How can a binder grip a helical surface where greasy side chains lie right beside acidic ones? The first kind favors close packing, while the second needs polar partners if it is to give up its water. This site on a MazG-like family protein from Carboxydocella poses both problems to a nanobody. All structures and binding effects described here are computed, and none is measured.

The target sequence is MNKEDLLNETMASLAEYLPKLIAGCQKIAEQFHTADEASAMQLLPAAIEGLEWVITAVSELQKFGLLTEIDPSKLTMHFSELESALANRDYILLGDLLEYEIVPVLEEWLDN

The starting nanobody is QVQLQESGGGLVQPGGSLRLSCAASGRTVSNNAMSWFRQAPGKEREFVAVATWLTHLTFYADSVQGRFTVSRDDAKNTVYLQMNSLKPEDTAVYYCAILDPRFHDFGDYYWGQGTQVTVSA

Predicted complex (target, then binder):
């Protein structure tokens, strides 16, 4: 596979996926905040997979000088807090982390 | 194309243990979060556990926290669910699942065939 084609495909996939991930995280946050924990938990693995994928996509693109203004650590810094919130059954905090910490970072990445 | 095959289900008494396996084939899944869900008769499929691939964290549903452990062996392309202190309420078909964000709608998991776990005296 041509390296330039792979980079272009990754950039396009990232741009297409970020709005879906943002909407998904917002839906999950609303579900946690409205005590619909069963529905939120159904979707949470999709959000986790999506977050790890976009971090990896950005990091790979940065190896080739793309997206250099983005800091992946702004997203990865929240993962242990998500895990702790879930382990403590703090569903309001889970929703807060998604809505007020994670979504704004993703929105910044989408605008870049 | 990935194929997921669960195994290790069966009949067990309350307080017992089972270890479920999910073998992936068709492609490597070391770069996917690997999840377990379950579905009891007449109920919606519910989340049980997920093992991340990048950050190496694990997340559990409240009902299984402290009793179940998810783990992965990427060399064998396999995820496991160790289930201890089983209760009748854990009776369900257990599914493993993966997501590929590039090719599916958000929340549109690819599911295995399922393995039955029955906890009964």
């Amino acid at each position: 596979m041509n390296k330039e084609d792979l980079l272009n495909e990754t950039m396009a996939s990232l741009a297409e996926y970020l709005p879906k991930l943002i909407a998904g995280c917002q839906k999950i946050a609303e579900q946690f905040h409205t005590a619909d924990e069963a529905s939120a938990m159904q979707l949470l693995p999709a959000a986790i997979e999506g977050l790890e994928w976009v971090i990896t996509a950005v990091s790979e693109l940065q190896k080739f000088g793309l997206l250099t203004e983005i800091d992946p650590s702004k997203l990865t810094m929240h993962f242990s807090e998500l895990e702790s919130a879930l382990a403590n059954r703090d569903y309001i905090l889970l929703g807060d982390l998604l809505e007020y910490e994670i979504v704004p970072v993703l929105e910044e990445w989408l605008d870049n | 194309q990935v194929q997921l095959q669960e195994s290790g289900g069966g009949l067990v008494q309350p307080g017992g243990s089972l270890r479920l396996s999910c073998a992936a084939s068709g492609r490597t899944v070391s770069n996917n979060a690997m999840s377990w869900f379950r579905q009891a008769p007449g109920k919606e499929r519910e989340f049980v556990a997920v093992a991340t691939w990048l950050t190496h964290l694990t997340f559990y549903a409240d009902s299984v926290q402290g009793r179940f452990t998810v783990s992965r062996d990427d060399a064998k392309n396999t995820v496991y669910l160790q289930m201890n202190s089983l209760k009748p309420e854990d009776t369900a078909v257990y599914y493993c699942a993966i997501l590929d964000p590039r090719f599916h709608d958000f929340g549109d998991y690819y599911w295995g065939q399922g393995t039955q776990v029955t906890v009964s005296a």

Numbering runs sequentially along each chain, without an antibody scheme. Each step makes one or more swaps in the nanobody and is compared with the working design, the best so far.

What happens when two CDR2 positions change through W53T/T58K? The pair is predicted to be tolerated, and the working design stays. The nanobody's T53 keeps a backbone hydrogen bond to target E52 but loses the tryptophan's packing on target T56. K58 only grazes target E83, where threonine made a backbone hydrogen bond. Neither original side chain appears essential.

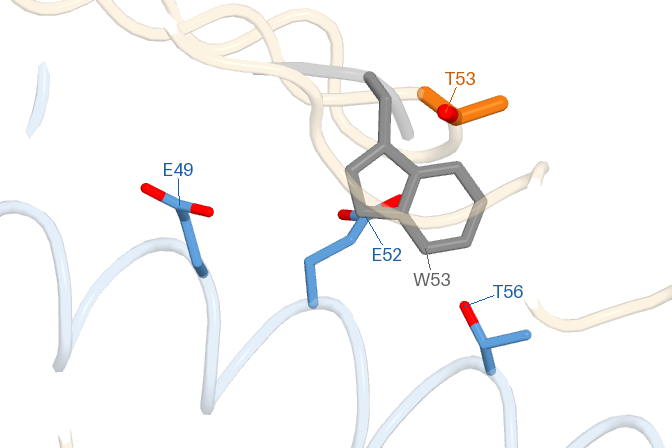
W53T near target E49, E52 and T56, with the old side chain gray, the new one orange and target residues blue. Only one of the repeated predictions is pictured each time, with dashes for its possible hydrogen bonds; the text counts only contacts that most of the models share.

How do two new acids fare, with T55E in CDR2 and F106D in CDR3? Predicted binding is essentially unchanged, so neither is kept. The binder's E55 gives up threonine's hydrogen bonds to target E52 and packing on F79. D106 trades the ring's contacts with target L21, G24, I28, A46 and A47 for a salt bridge to K20. That bridge and a new hydrogen bond from binder D100 to target W53 may offset the losses.

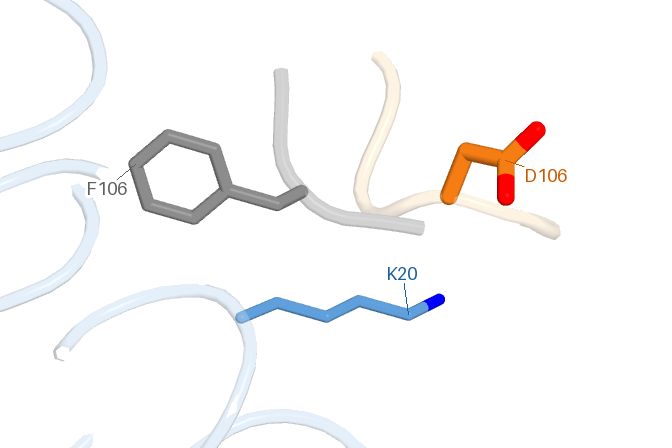
F106D beside target K20, with the old binder laid onto the new pose.

Can a smaller polar residue serve in CDR3, as in Y109N? This variant underperforms in silico and is dropped. Tyrosine packs on target A46 and hydrogen-bonds to its backbone, whereas asparagine finds no lasting partner. It is probably too short to replace those contacts.

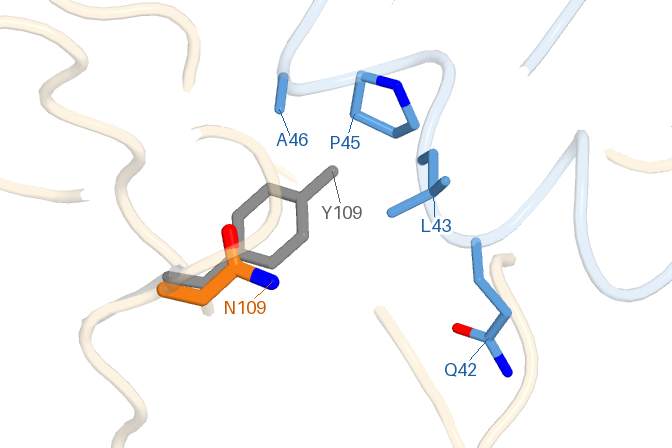
Y109N near target Q42, L43, P45 and A46.

What about adding hydrophobic character to CDR2 with V50I/T58V? Both swaps together are predicted to be tolerated, without earning a place. The binder's larger I50 packs on target I48 and E49 instead of P45, while V58 loses the backbone hydrogen bond to target E83. The contacts shift with no evident net benefit.

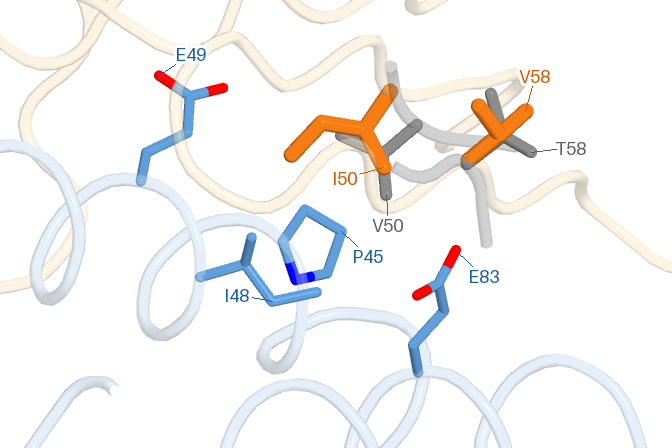
V50I/T58V with target P45, I48, E49 and E83.

What does S35Q in CDR1 do alongside T52S in CDR2? Predicted binding is reduced, and the pair is discarded. The binder's S35 hardly reaches target P45, but glutamine packs on it and hydrogen-bonds to its backbone and to E49. Binder S52 exchanges packing on target E52 for a hydrogen bond. These added bonds leave the decline unexplained.

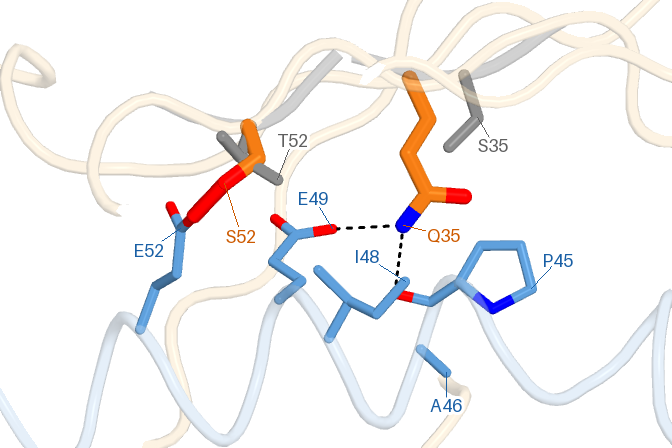
S35Q/T52S among target P45, A46, I48, E49 and E52.

How does the design respond to F59Y in CDR2 with Y109D in CDR3? The combination is predicted to be severely damaging and is rejected. No reliable pose emerges, so only the old contacts offer clues. The binder's F59 lies against target I48, E83 and L86, where a hydroxyl may fit poorly. Aspartate also removes the ring resting on target A46. Either swap could be responsible.

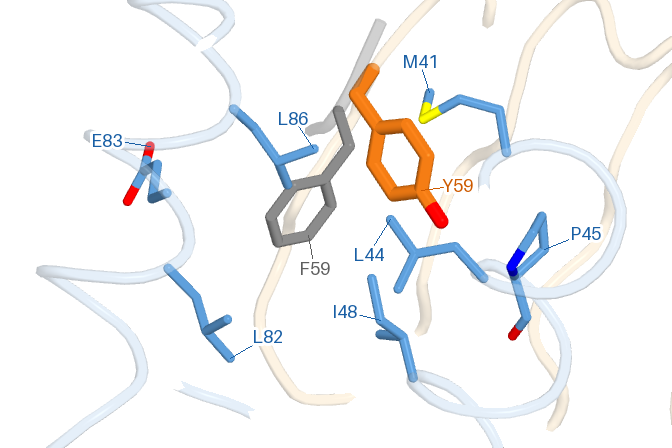
F59Y with target M41, L44, P45, I48, L82, E83 and L86.

Does a positive charge suit CDR2, through L57R? This swap is predicted to be advantageous and enters the working design. Arginine preserves leucine's packing on target F79 and E83, reaches S80 and forms a salt bridge with E83. Binder T52 and Q65 also gain packing on target F79 and A87, respectively. A polar tip plausibly suits this acidic spot, though the charge need not be the cause.

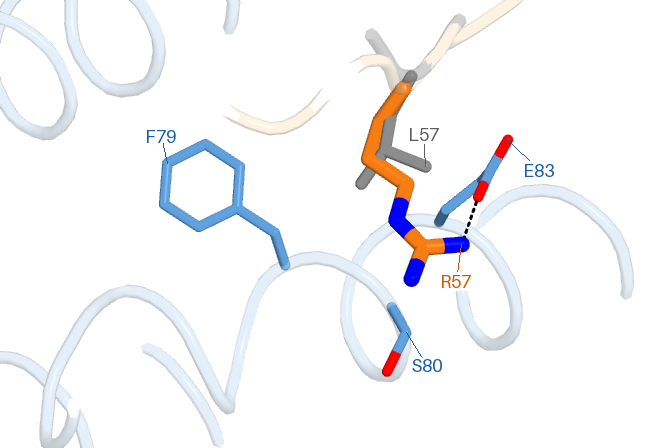
L57R beside target F79, S80 and E83.

What comes of an aromatic ring in CDR1, with N32Y? Predicted binding is about the same, and asparagine stays. The binder's N32 has no stable contact in the current working design, whereas tyrosine packs on target E49. However, binder L99 loses its own packing on E49, and binder D105 loses a salt bridge to target K20. The gain and losses may cancel.

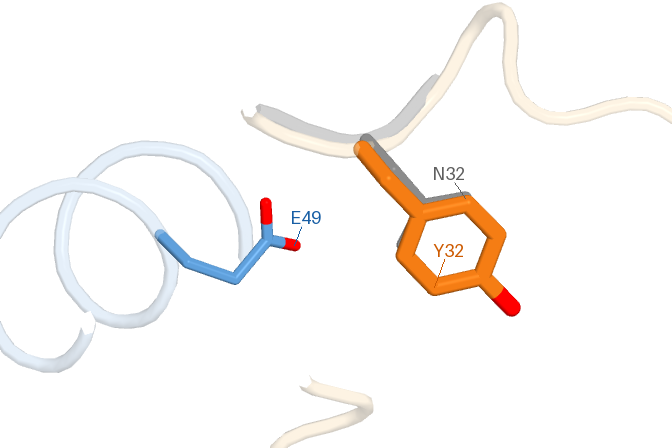
N32Y next to target E49.

What if CDR3 exchanges two rings through F106G/Y109K? The exchange is predicted to be tolerated, though it is not carried forward. Glycine gives up all the packing around target L21 and I28. Lysine loses tyrosine's hold on target A46 but forms a salt bridge with E49, which may compensate. For all its contacts, the binder's F106 again looks replaceable.

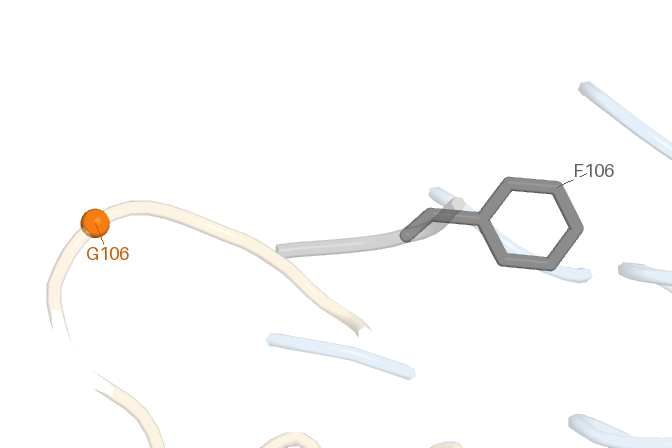
F106G, with the old binder laid onto the new pose and no target residue close enough to draw.

How does CDR3 take R102D/Y109F? The pair outperforms the working design in silico and is adopted. The binder's D102 abandons arginine's packing on target W53. F109 cannot make tyrosine's hydrogen bond to target A46, but packs on P45, A46 and E49. Binder S35 also gains a backbone hydrogen bond involving target E49. Broader ring packing may help, although neither swap is tested alone.

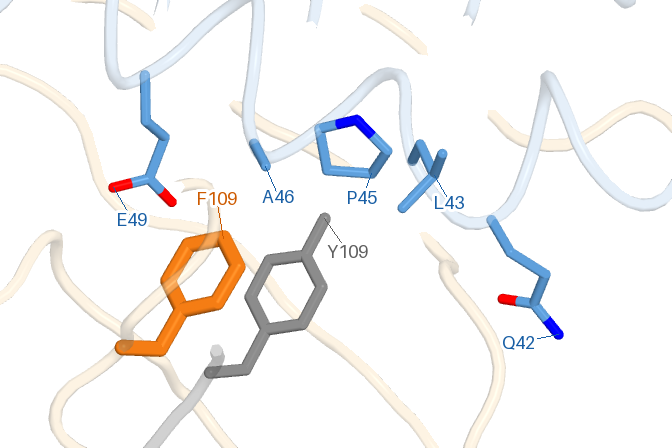
Y109F among target Q42, L43, P45, A46 and E49.

Does polarity matter in CDR2 when L54N is made? Predicted binding is roughly unchanged, so leucine remains. Asparagine retains the backbone hydrogen bond to target E52 and replaces packing on I55 with a hydrogen bond to T56. This position seems able to use either a neutral polar or a hydrophobic side chain.

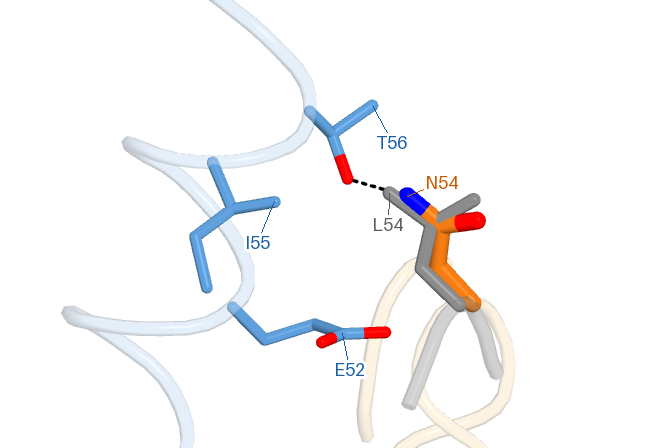
L54N near target E52, I55 and T56.

What follows from shortening a CDR2 side chain with R57S? Serine is predicted to be tolerated, but arginine stays. The binder's S57 still packs on target F79, while the contact with S80 and the packing and salt bridge with E83 disappear. The bridge therefore looks dispensable here, and is unlikely to explain fully why arginine outperforms leucine in silico.

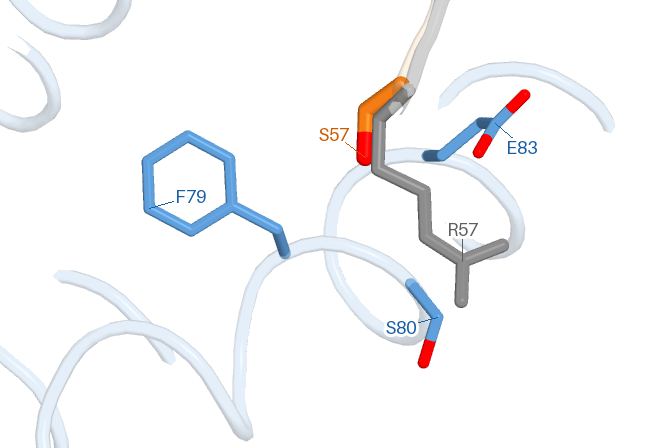
R57S with target F79, S80 and E83.

What is the effect of T52E/F59S, both in CDR2? Predicted binding is greatly reduced, and the variant is set aside with no trustworthy pose. The binder's T52 packs on target E52 and F79, so a glutamate there could meet a like charge. Serine removes the ring that covers target I48, L82, E83 and L86. Repulsion and lost packing are both plausible causes.

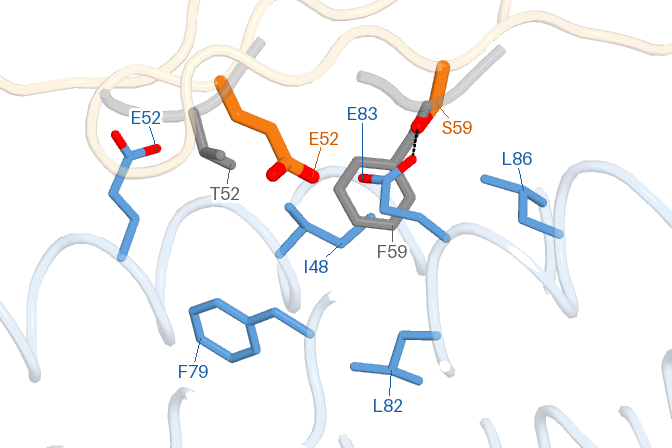
F59S/T52E with target I48, E52, F79, L82, E83 and L86.

How does L54E in CDR2 combine with F109T in CDR3? This variant underperforms by a wide margin in silico and is dropped. The pose shifts, and the binder's E54 hydrogen-bonds to target T56 but lies close to the negative charge of target E49. T109 merely brushes target Q42, losing the ring's packing on P45, A46 and E49. Binder S35 also loses its hydrogen bonds to E49. Charge repulsion and the missing ring may both contribute.

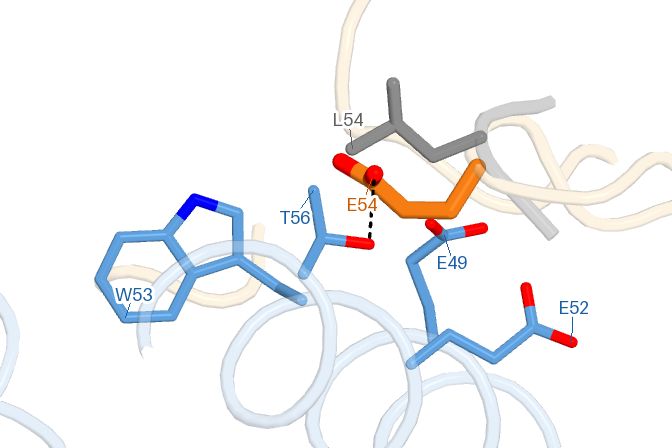
L54E near target E49, E52, W53 and T56, with the old binder laid onto the new pose.

What does CDR3 make of L99R/F109Y? The pair is predicted to be damaging and is not kept. Arginine packs on target Y17, E49 and W53 but lacks leucine's backbone hydrogen bond to E49, and binder S35 loses its equivalent bond. Tyrosine regains the hydrogen bond to target A46 while giving up packing on P45 and E49. Weaker contact around E49 is a possible explanation.

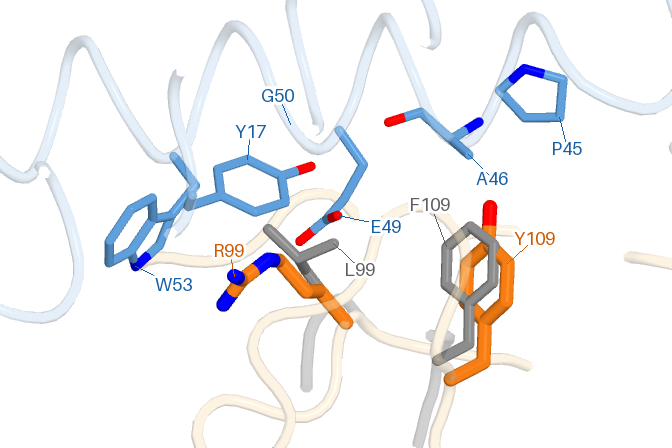
L99R/F109Y among target Y17, P45, A46, E49, G50 and W53.

How do two basic residues fare in CDR2, with V50R/W53K? They are predicted to be highly damaging and are rejected, with no dependable pose to inspect. In the working design, binder V50 packs on target I48, and binder W53 makes a backbone hydrogen bond to target E52. Arginine may be too bulky and polar for the valine's place, though lysine's share is unknown.

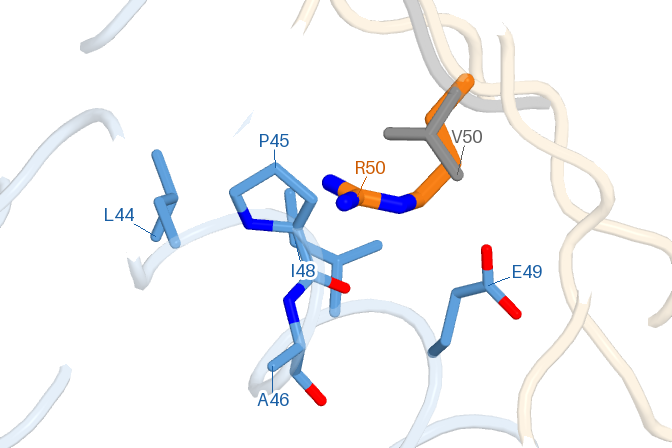
V50R near target L44, P45, A46, I48 and E49, with the variant laid onto the earlier design's pose.

What results from S35V in CDR1 and I98L in CDR3? Predicted binding is sharply reduced, so both are discarded. Valine packs on target P45 but forfeits serine's two hydrogen bonds to E49. Binder position 98 goes from a faint contact with target E49 to no steady one. Losing the small polar partner for this acid is the likelier cause, but it is not isolated.

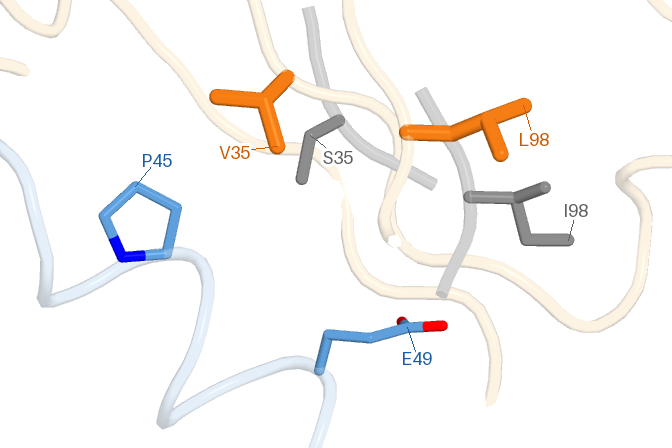
S35V/I98L beside target P45 and E49.

What happens with L99R/F106Y in CDR3? The combination underperforms heavily in silico and is abandoned. Arginine forms a salt bridge with target E49, yet binder positions 99 and 35 both lose their backbone hydrogen bonds to it. Tyrosine keeps most of phenylalanine's packing, trading target I28 for Y17. The same bonds vanish in both L99R variants, which casts suspicion on arginine without clearing its partners.

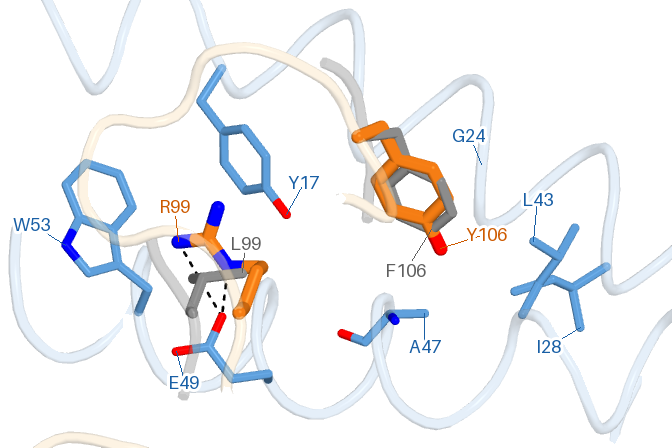
F106Y/L99R with target Y17, G24, I28, L43, A47, E49 and W53.

How does CDR2 respond to smaller side chains, with W53A/L54V? Predicted binding is improved, and both swaps are kept. Both positions retain their backbone hydrogen bonds to target E52, and valine packs on E52 where leucine touched I55. Binder N31 gains a backbone hydrogen bond to target T56, and binder P101 packs on target Y17 again. Less bulk may let the neighboring loops settle, though the credit cannot be divided.

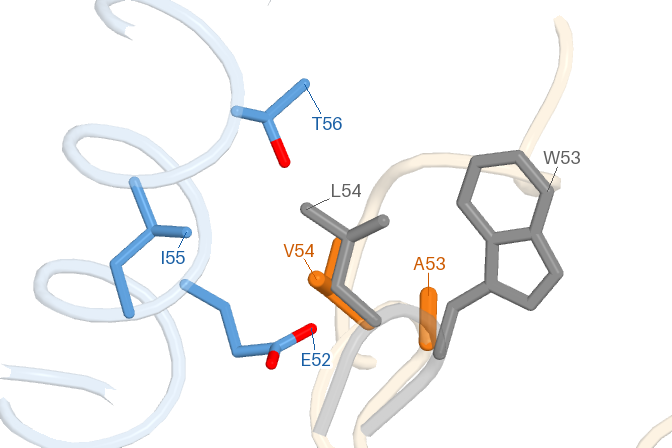
L54V/W53A near target E52, I55 and T56.

The best design overall carries W53A/L54V/L57R/R102D/Y109F. It far outperforms the starting nanobody in silico, and its interface is modelled with confidence.

Its sequence is QVQLQESGGGLVQPGGSLRLSCAASGRTVSNNAMSWFRQAPGKEREFVAVATAVTHRTFYADSVQGRFTVSRDDAKNTVYLQMNSLKPEDTAVYYCAILDPDFHDFGDFYWGQGTQVTVSA

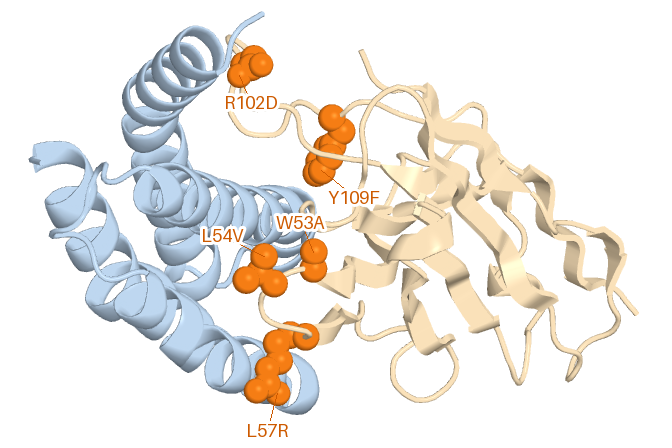
The whole final complex, with the target pale blue, the binder pale orange and side chains that differ from the start as orange spheres.

So what does this target want from a binder? The predictions favor neutral hydrogen-bonding partners for its central acids. Binder S35 and L99 engage target E49, while binder positions 53 to 55 hold target E52, largely through backbone hydrogen bonds. Small side chains at 53 and 54 suit that arrangement. At binder position 57, arginine or serine serves beside target F79 and E83.

Around these polar contacts, the predictions favor hydrophobic packing: binder valine or isoleucine at 50 against target I48, phenylalanine at 59 against target I48, L82 and L86, and phenylalanine at 109 over target P45 and A46. Binder F106 makes many contacts but appears more replaceable.

The predictions disfavor asparagine at binder position 109. From paired swaps, and so less certainly, they also warn against acids at 52 or 54, arginine at 50 or 99, enlarging S35 and altering F59. An added salt bridge or hydrogen bond does not by itself ensure better predicted binding, so weigh each new contact against those it displaces.